The target is the RNA polymerase sigma-70 factor from Pedobacter.

Target sequence: MQKELTDENLILAKIAIGDQQAFGILFNFYRNKVYGYALAILQEDAAAEEIVQDVFIKLWVKRTHLVQIENFGGFLRTTARNETLNALKKATVEQRNILKAHQETSDVDLATENEIQFKETKKLLETAIEKLPPQQKLVYQLCHIEGLKQADVANKLNLSPLTVKTHLRDAVKSIKNFLTTQDQIKVIPLLLFFVK

Starting minibinder sequence: SKAEEAGKKMVEALKEFIKVAKDPKSTPDEVIDAAVEAIKAFNMALVEEADEIVESDEDAEEELEELREMMVIQKELISFILSAMS

Folding the sequences together gives this model.
């Protein structure tokens, strides 16, 4: 797949003098790459769309400087990264404030309850994993427990990358659905799957 | 690589959060601070993995979609864990 726009330097020169049609060509070529990057990180369509808008507004505002950029693709990636990091920082501050507000309304002894819940949820998660169809279980264990990349799992099991992706998605959805039907059980030990 | 280093820091932050959350001597503020540090480490590991994907010579669009789908799953698991703390 082509990494850069055909005649990119000519298009950037036209944008620098205010050519809106040339800007549209640049936007249409690169917008999905910026969106995909932001969506992979922010996990929310509306937030990823805001990153796309912010990035391309900045490009247009600073359009006269675009011809000075030696590697436009690299500049665009750095710009998208910075906007996305700023959004993550804001989200983290908001999450901390939400947690603090809940703490102020609760007197619960979390340490003792957390230890009991860790043990119970670990057993329940092991049960959920054991209920998976055999191939889904193996894909889940290799990807999430042993930490192999999906491509390496596909090669190891002689499966297509798409089949591995589908199995992993289905396995995690089944585990989530099983745990959700356990209304009285909190899901504290699920972080244990990130311990390698 | 930066992605591997960030992944190791994420695992360490998650282990520290679990340790703090299970310790009866931990204050609620200490538990929340450890949870926030785990969220920050997870976010950084995600950014570094995405950066590695887009810097490679491979087709980044499909690999980013795979990362997004894996991270949706992992984010939902972490959300379950955080809800148990409330």
């Amino acid at each position: 797949m082509q990494k850069e726009l055909t005649d990119e330097n000519l298009i950037l020169a036209k944008i620098a003098i205010g050519d809106q049609q040339a800007f549209g060509i640049l936007f249409n070529f690169y917008r999905n790459k910026v969106y995909g990057y932001a969506l992979a990180i922010l996990q929310e369509d509306a937030a990823a769309e805001e990153i796309v808008q912010d990035v391309f507004i900045k490009l247009w505002v600073k359009r006269t400087h675009l011809v000075q950029i030696e590697n436009f693709g690299g500049f665009l990636r750095t710009t998208a990264r910075n906007e996305t990091l700023n959004a993550l920082k804001k989200a983290t501050v908001e999450q901390r404030n939400i947690l603090k507000a809940h703490q102020e309304t609760s007197d619960v002894d979390l340490a003792t309850e957390n230890e009991i819940q860790f043990k119970e949820t670990k057993k329940l998660l092991e049960t959920a994993i054991e209920k998976l169809p055999p191939q889904q279980k193996l894909v889940y264990q290799l990807c999430h427990i042993e930490g192999l990349k999906q491509a390496d799992v596909a090669n190891k099991l002689n499966l297509s990358p798409l089949t591995v992706k589908t199995h992993l998605r289905d396995a995690v959805k089944s585990i989530k659905n099983f745990l959700t039907t356990q209304d009285q059980i909190k899901v504290i030990p699920l972080l244990l799957f990130f311990v390698k | 690589s930066k992605a591997e280093e960030a992944g190791k820091k994420m695992v360490e932050a998650l282990k520290e959060f679990i340790k703090v959350a299970k310790d009866p001597k931990s204050t609620p503020d200490e538990v929340i601070d450890a949870a926030v540090e785990a969220i920050k480490a997870f976010n950084m590991a995600l950014v570094e993995e995405a950066d590695e994907i887009v810097e490679s010579d491979e087709d980044a669009e499909e690999e980013l979609e795979e990362l997004r789908e894996m991270m949706v799953i992992q984010k939902e698991l972490i959300s379950f864990i955080l809800s148990a703390m409330s």

Binding has not been measured; every structure and outcome here is a computed prediction.

## Design 1: V36W

The starting binder is the first template, and its V36, in helix 2, rests against target R96. What does V36W do?

Prediction: The replacement is predicted to weaken binding sharply. No reliable pose emerges, so new contacts are unknown, but tryptophan may be too bulky here. The template stays.

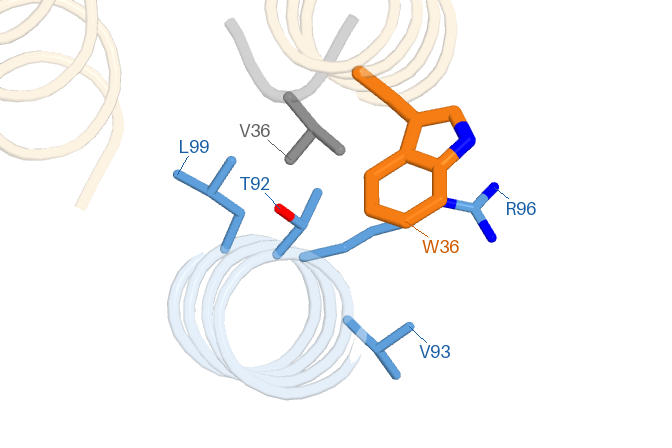
V36W near target T92, R96 and L99, with the old side chain gray, the new one orange and target residues blue. These views use one predicted model apiece and draw its polar contacts as dashes; a bond that most other predictions lack is treated as absent in the text.

## Design 2: L77W

Binder L77, in helix 4, contacts target L190. How does L77W fare?

Prediction: Predicted affinity increases greatly, and this design becomes the template. The binder shifts: W77 meets target P189, while binder I32 gains target R96 and binder I73 gains target I185. The benefit may come from this repositioning more than from the ring itself.

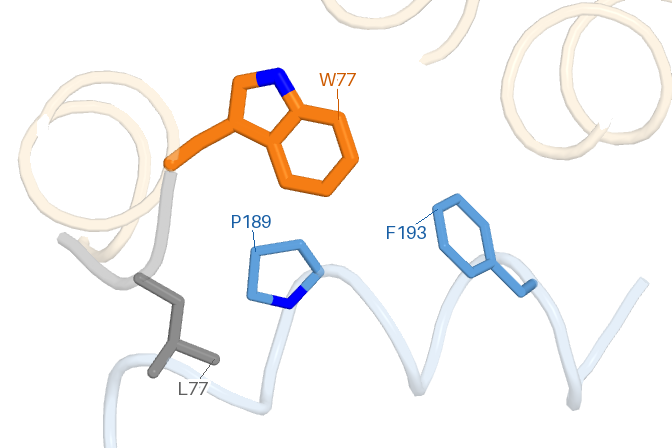
L77W near target P189 and F193, with the old binder overlaid on the new pose.

## Design 3: I32S, M71Y

Binder I32, in helix 2, lies against target R96, L99 and K100. Binder loop residue M71 touches target L192 and makes a backbone hydrogen bond to target Q43. What follows from I32S with M71Y?

Prediction: The design is predicted to bind much worse and is dropped. S32 only grazes the target, and Y71 keeps the hydrogen bond but loses L192. Reduced nonpolar packing at either position could be responsible.

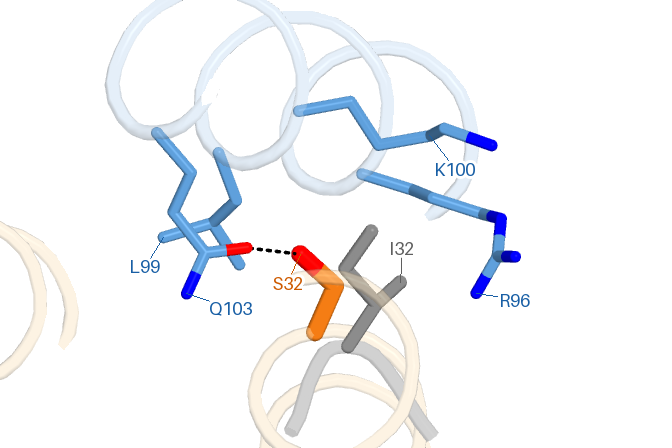
I32S beside target R96, L99, K100 and Q103.

## Design 4: L46R

In helix 2, binder L46 sits against target I41. What happens with L46R?

Prediction: It is predicted to diminish binding, so leucine stays. R46 still touches I41 and adds a hydrogen bond to its backbone, but the binder loses packing with target I185 and H102. The new bond probably does not repay placing a charge against a nonpolar side chain.

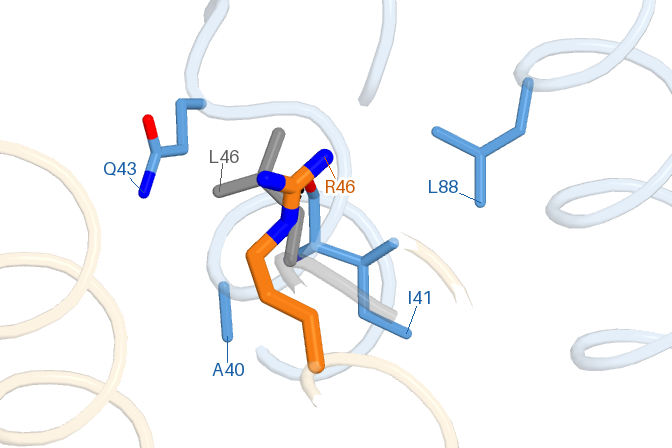
L46R with target A40, I41, Q43 and L88.

## Design 5: M10A

Binder M10, in helix 1, reaches target L192. What is the effect of M10A?

Prediction: Predicted affinity decreases, and the template is kept. A10 has no lasting contact with the target, presumably because a methyl group cannot span the gap that methionine's long, nonpolar chain fills.

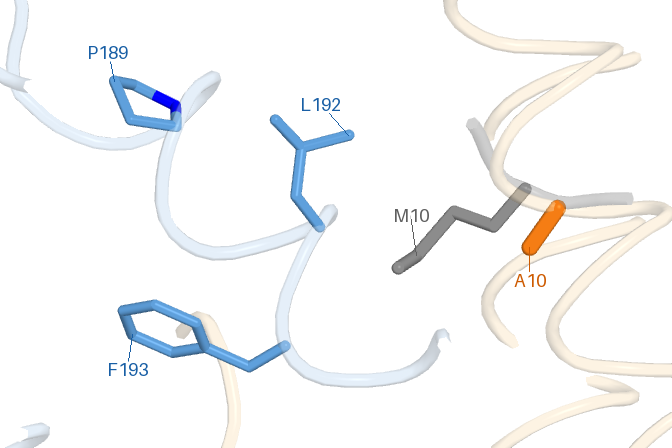
M10A near target P189, L192 and F193.

## Design 6: D51F

Binder D51, in helix 2, forms a hydrogen bond with target Y37 and a salt bridge with target R81. How does D51F compare?

Prediction: It is predicted to bind far worse and is set aside. Without a dependable pose, the cause is uncertain. Phenylalanine cannot make aspartate's polar bonds, but the greater difficulty may be fitting its large ring.

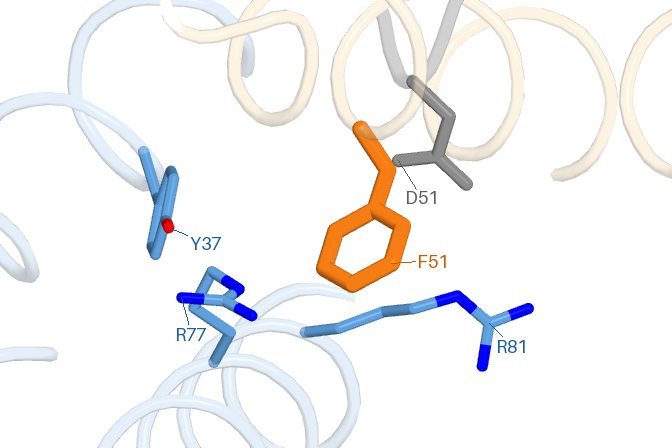
D51F beside target Y37, R77 and R81.

## Design 7: V72P, I78F

Binder loop residue V72 only brushes target Q43, while I78 in helix 4 contacts target Q95. What do V72P and I78F do together?

Prediction: The pair is predicted to boost binding and enters the template. P72 touches target L190 and makes a backbone hydrogen bond to Q43, as binder M71 loses its own. F78 spreads across target Q95, I98 and L99. A stiffer loop, broader nonpolar coverage or both may help.

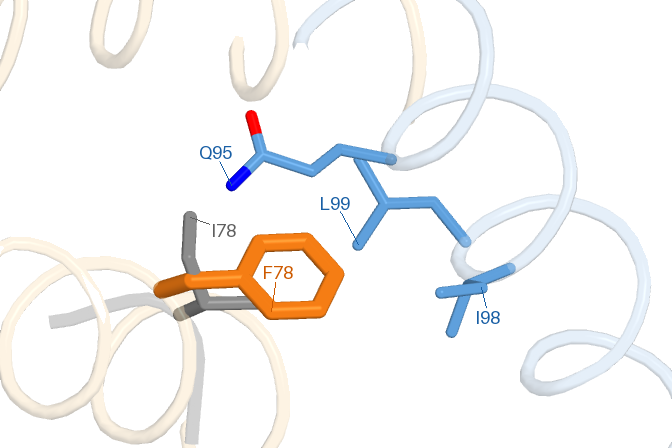
I78F with target Q95, I98 and L99.

## Design 8: E4H, E66L

Binder E4, in helix 1, has no regular target partner, and E66 in helix 3 forms a salt bridge with target R169. What comes of E4H plus E66L?

Prediction: Predicted affinity is about the same, so the template stands. In a shifted pose, H4 meets target G147 and L66 lies against R169. New packing may offset the lost charge pair.

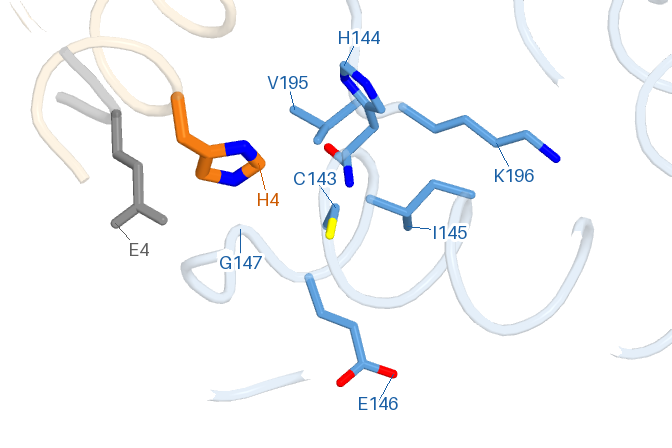
E4H near target H144, E146, G147 and K196.

## Design 9: E49N, E76Q, S86E

Binder E49 (helix 2) forms a salt bridge with target K196, E76 (helix 4) touches target I185, and the terminal S86 hydrogen-bonds to target H102. How do E49N, E76Q and S86E fare?

Prediction: Predicted binding hardly changes, and none is kept. N49 loses contact, Q76 moves to target I188, and E86 rests on H102 without the hydrogen bond. The lost polar links probably contribute little.

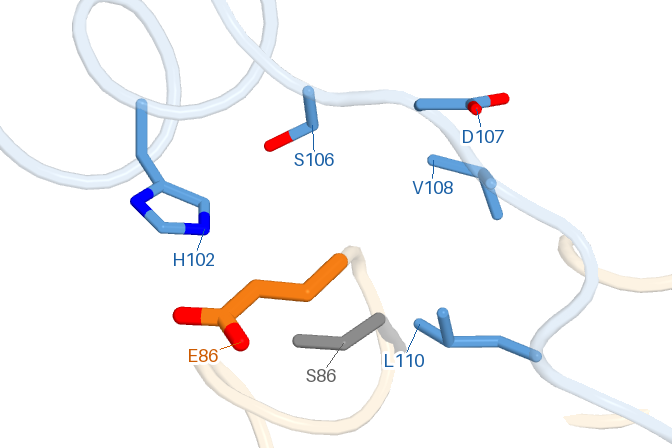
S86E near target H102, S106, D107 and L110.

## Design 10: I18H, K22L, K40H

In helix 1, binder I18 and K22 contact target F118, and K22 also meets target E115. Binder K40, in helix 2, touches target T92. What results from I18H, K22L and K40H?

Prediction: The design is predicted to bind about as well as the template, which remains. H18 only skims F118, L22 meets target A111, and H40 has no stable partner. Contacts gained with target L85 and V172 may compensate.

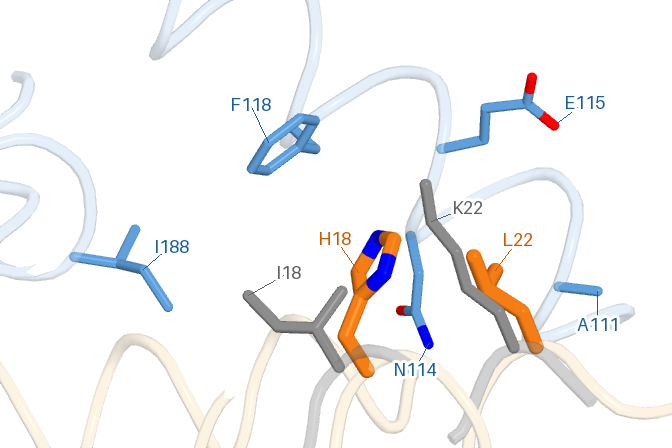
K22L and I18H near target A111, E115 and F118.

## Design 11: I39L, M70P, M85L

Binder I39 (helix 2) contacts target Q95, M70 (helix 3) contacts target R169, and M85 (helix 4) contacts target L99 and Q103. What happens with I39L, M70P and M85L?

Prediction: Predicted affinity decreases steeply, and the set is discarded. The binder shifts, with L39 touching target T92 and Q95 while P70 and L85 lose hold. Proline may distort helix 3, and leucine may lack methionine's reach, but the effects cannot be separated.

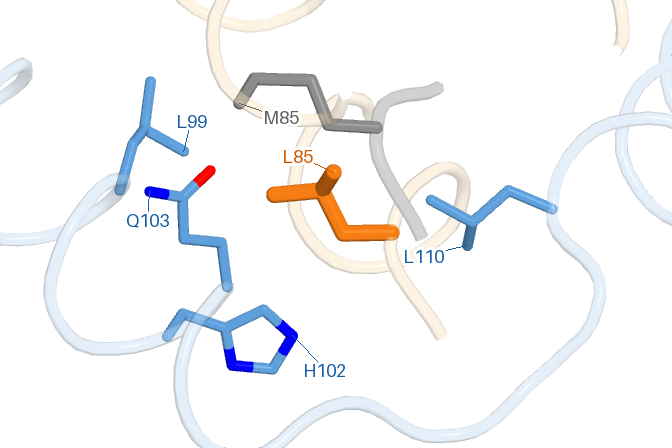
M85L near target L99, H102 and Q103.

## Design 12: E49L, E69N, L82V

Binder E49 pairs with target K196, and E69 (helix 3) makes a backbone hydrogen bond to target K176. Binder L82 (helix 4) lies against target L99 and H102, with a backbone hydrogen bond to the latter. What do E49L, E69N and L82V do?

Prediction: Predicted affinity stays roughly level, leaving the template in place. The pose moves: L49 grazes target F193, N69 grazes K176, and V82 keeps only its H102 packing. New contacts with target L85 and N114 may balance the losses.

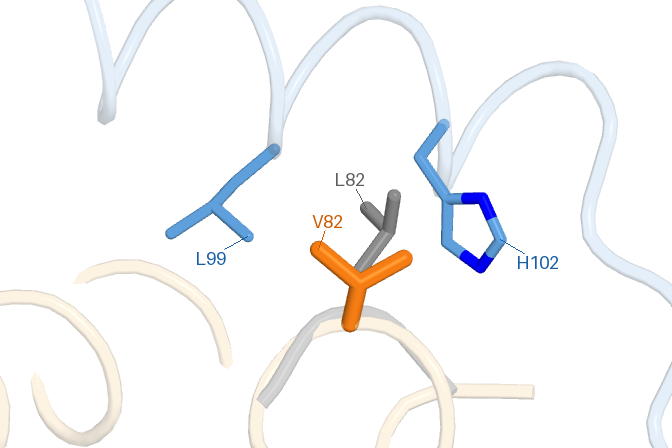
L82V beside target L99 and H102, with the old binder overlaid on the new pose.

## Design 13: K15R, I73S, W77L

In the current template, K15 (helix 1) and W77 (helix 4) have no persistent target contact, and loop residue I73 lightly touches target Q43. How do K15R, I73S and W77L fare?

Prediction: Together they are predicted to strengthen binding, giving a new template. R15 settles against target F193, as do binder V11 and L14. S73 still only brushes Q43, and L77 contacts target P189. Closer engagement of helix 1 may contribute, though no replacement is tested alone. Tryptophan at 77 appears dispensable in this setting.

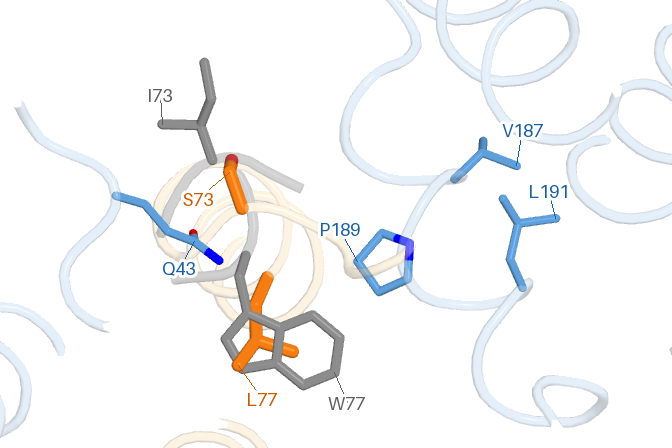
W77L and I73S near target Q43, V187 and P189.

## Design 14: D51I, E66D

Binder D51 bonds to target Y37 and R81, while binder E66 now forms a salt bridge with target K165. What follows from D51I with E66D?

Prediction: Predicted binding is essentially unchanged, and neither is adopted. I51 lies against target Y37 and R77, and D66 pairs with target K165 and R169. Isoleucine's packing may substitute for polar bonds where phenylalanine could not fit, although D66 could also mask a loss.

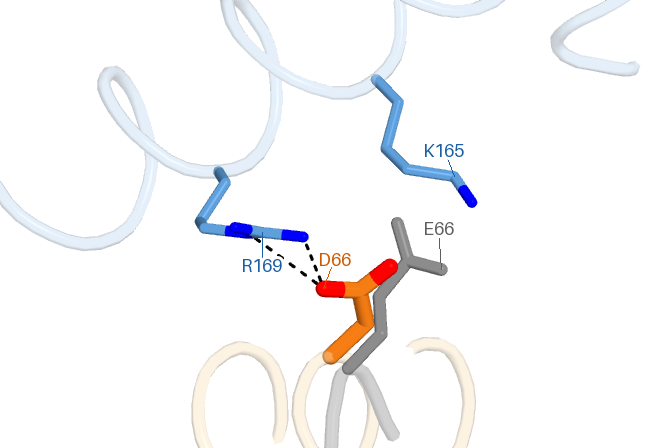
E66D with target K165 and R169.

## Design 15: I32S, V47Y, D57T

Binder I32 contacts target R96, L99, K100 and Q103. Further along helix 2, V47 sits among target I41, R81 and L85, while binder loop residue D57 has no regular partner. What is the effect of I32S, V47Y and D57T?

Prediction: They are predicted to diminish binding greatly and are dropped. S32 scarcely reaches the target, Y47 loses I41, and T57 stays free. Binder E48 and D51 lose their bonds to target R81 and Y37, respectively. Serine may be too small, and tyrosine may crowd its neighbors.

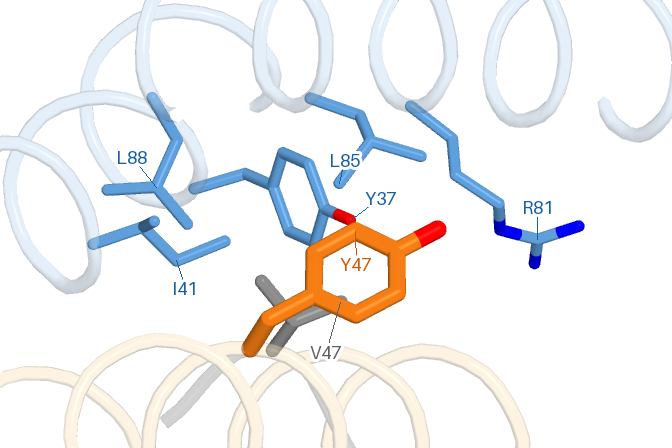
V47Y among target Y37, I41, R81 and L85.

## Design 16: N43L, R68L

Binder N43 (helix 2) touches target L88, and R68 (helix 3) touches target L39. How does N43L with R68L compare?

Prediction: The design is predicted to bind worse, so the template is retained. L43 keeps L88, and L68 meets target L39, A40 and Q43. These contacts do not explain the decline.

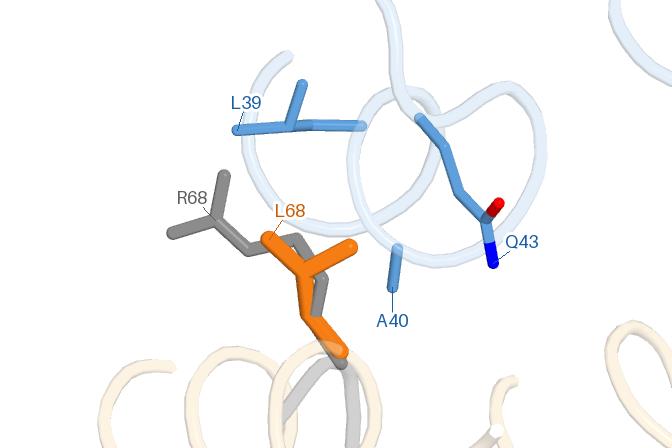
R68L beside target L39, A40 and Q43.

## What the predictions favor

Design 13 is the best overall and is predicted to bind far better than the start. It carries K15R, V72P, I73S and I78F, with position 77 back to leucine.

Final sequence: SKAEEAGKKMVEALREFIKVAKDPKSTPDEVIDAAVEAIKAFNMALVEEADEIVESDEDAEEELEELREMMPSQKELFSFILSAMS

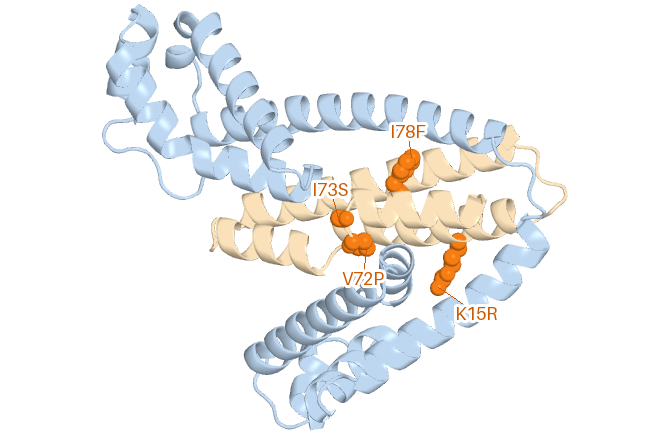
The final complex, with the target pale blue, the binder pale orange and side chains that differ from the start as orange spheres.

The predictions favor modestly sized nonpolar side chains along binder helix 2: I32 and V36 near target R96, and L46 and V47 on target I41. Binder position 51 suits aspartate against target Y37 and R81, though isoleucine is tolerated alongside E66D. In helix 1, they favor the long M10 on target L192, with binder V11, L14 and R15 around target F193. Binder P72 and F78 are favored as a pair, facing target Q43 and the Q95, I98 and L99 patch, respectively. Position 77 takes a hydrophobic residue whose preferred size seems to depend on context.

The predictions disfavor large rings at binder positions 36 and 51, arginine at 46 and alanine at 10. Serine at 32, tyrosine at 47 and proline at 70 also merit caution, although each appears only with other replacements.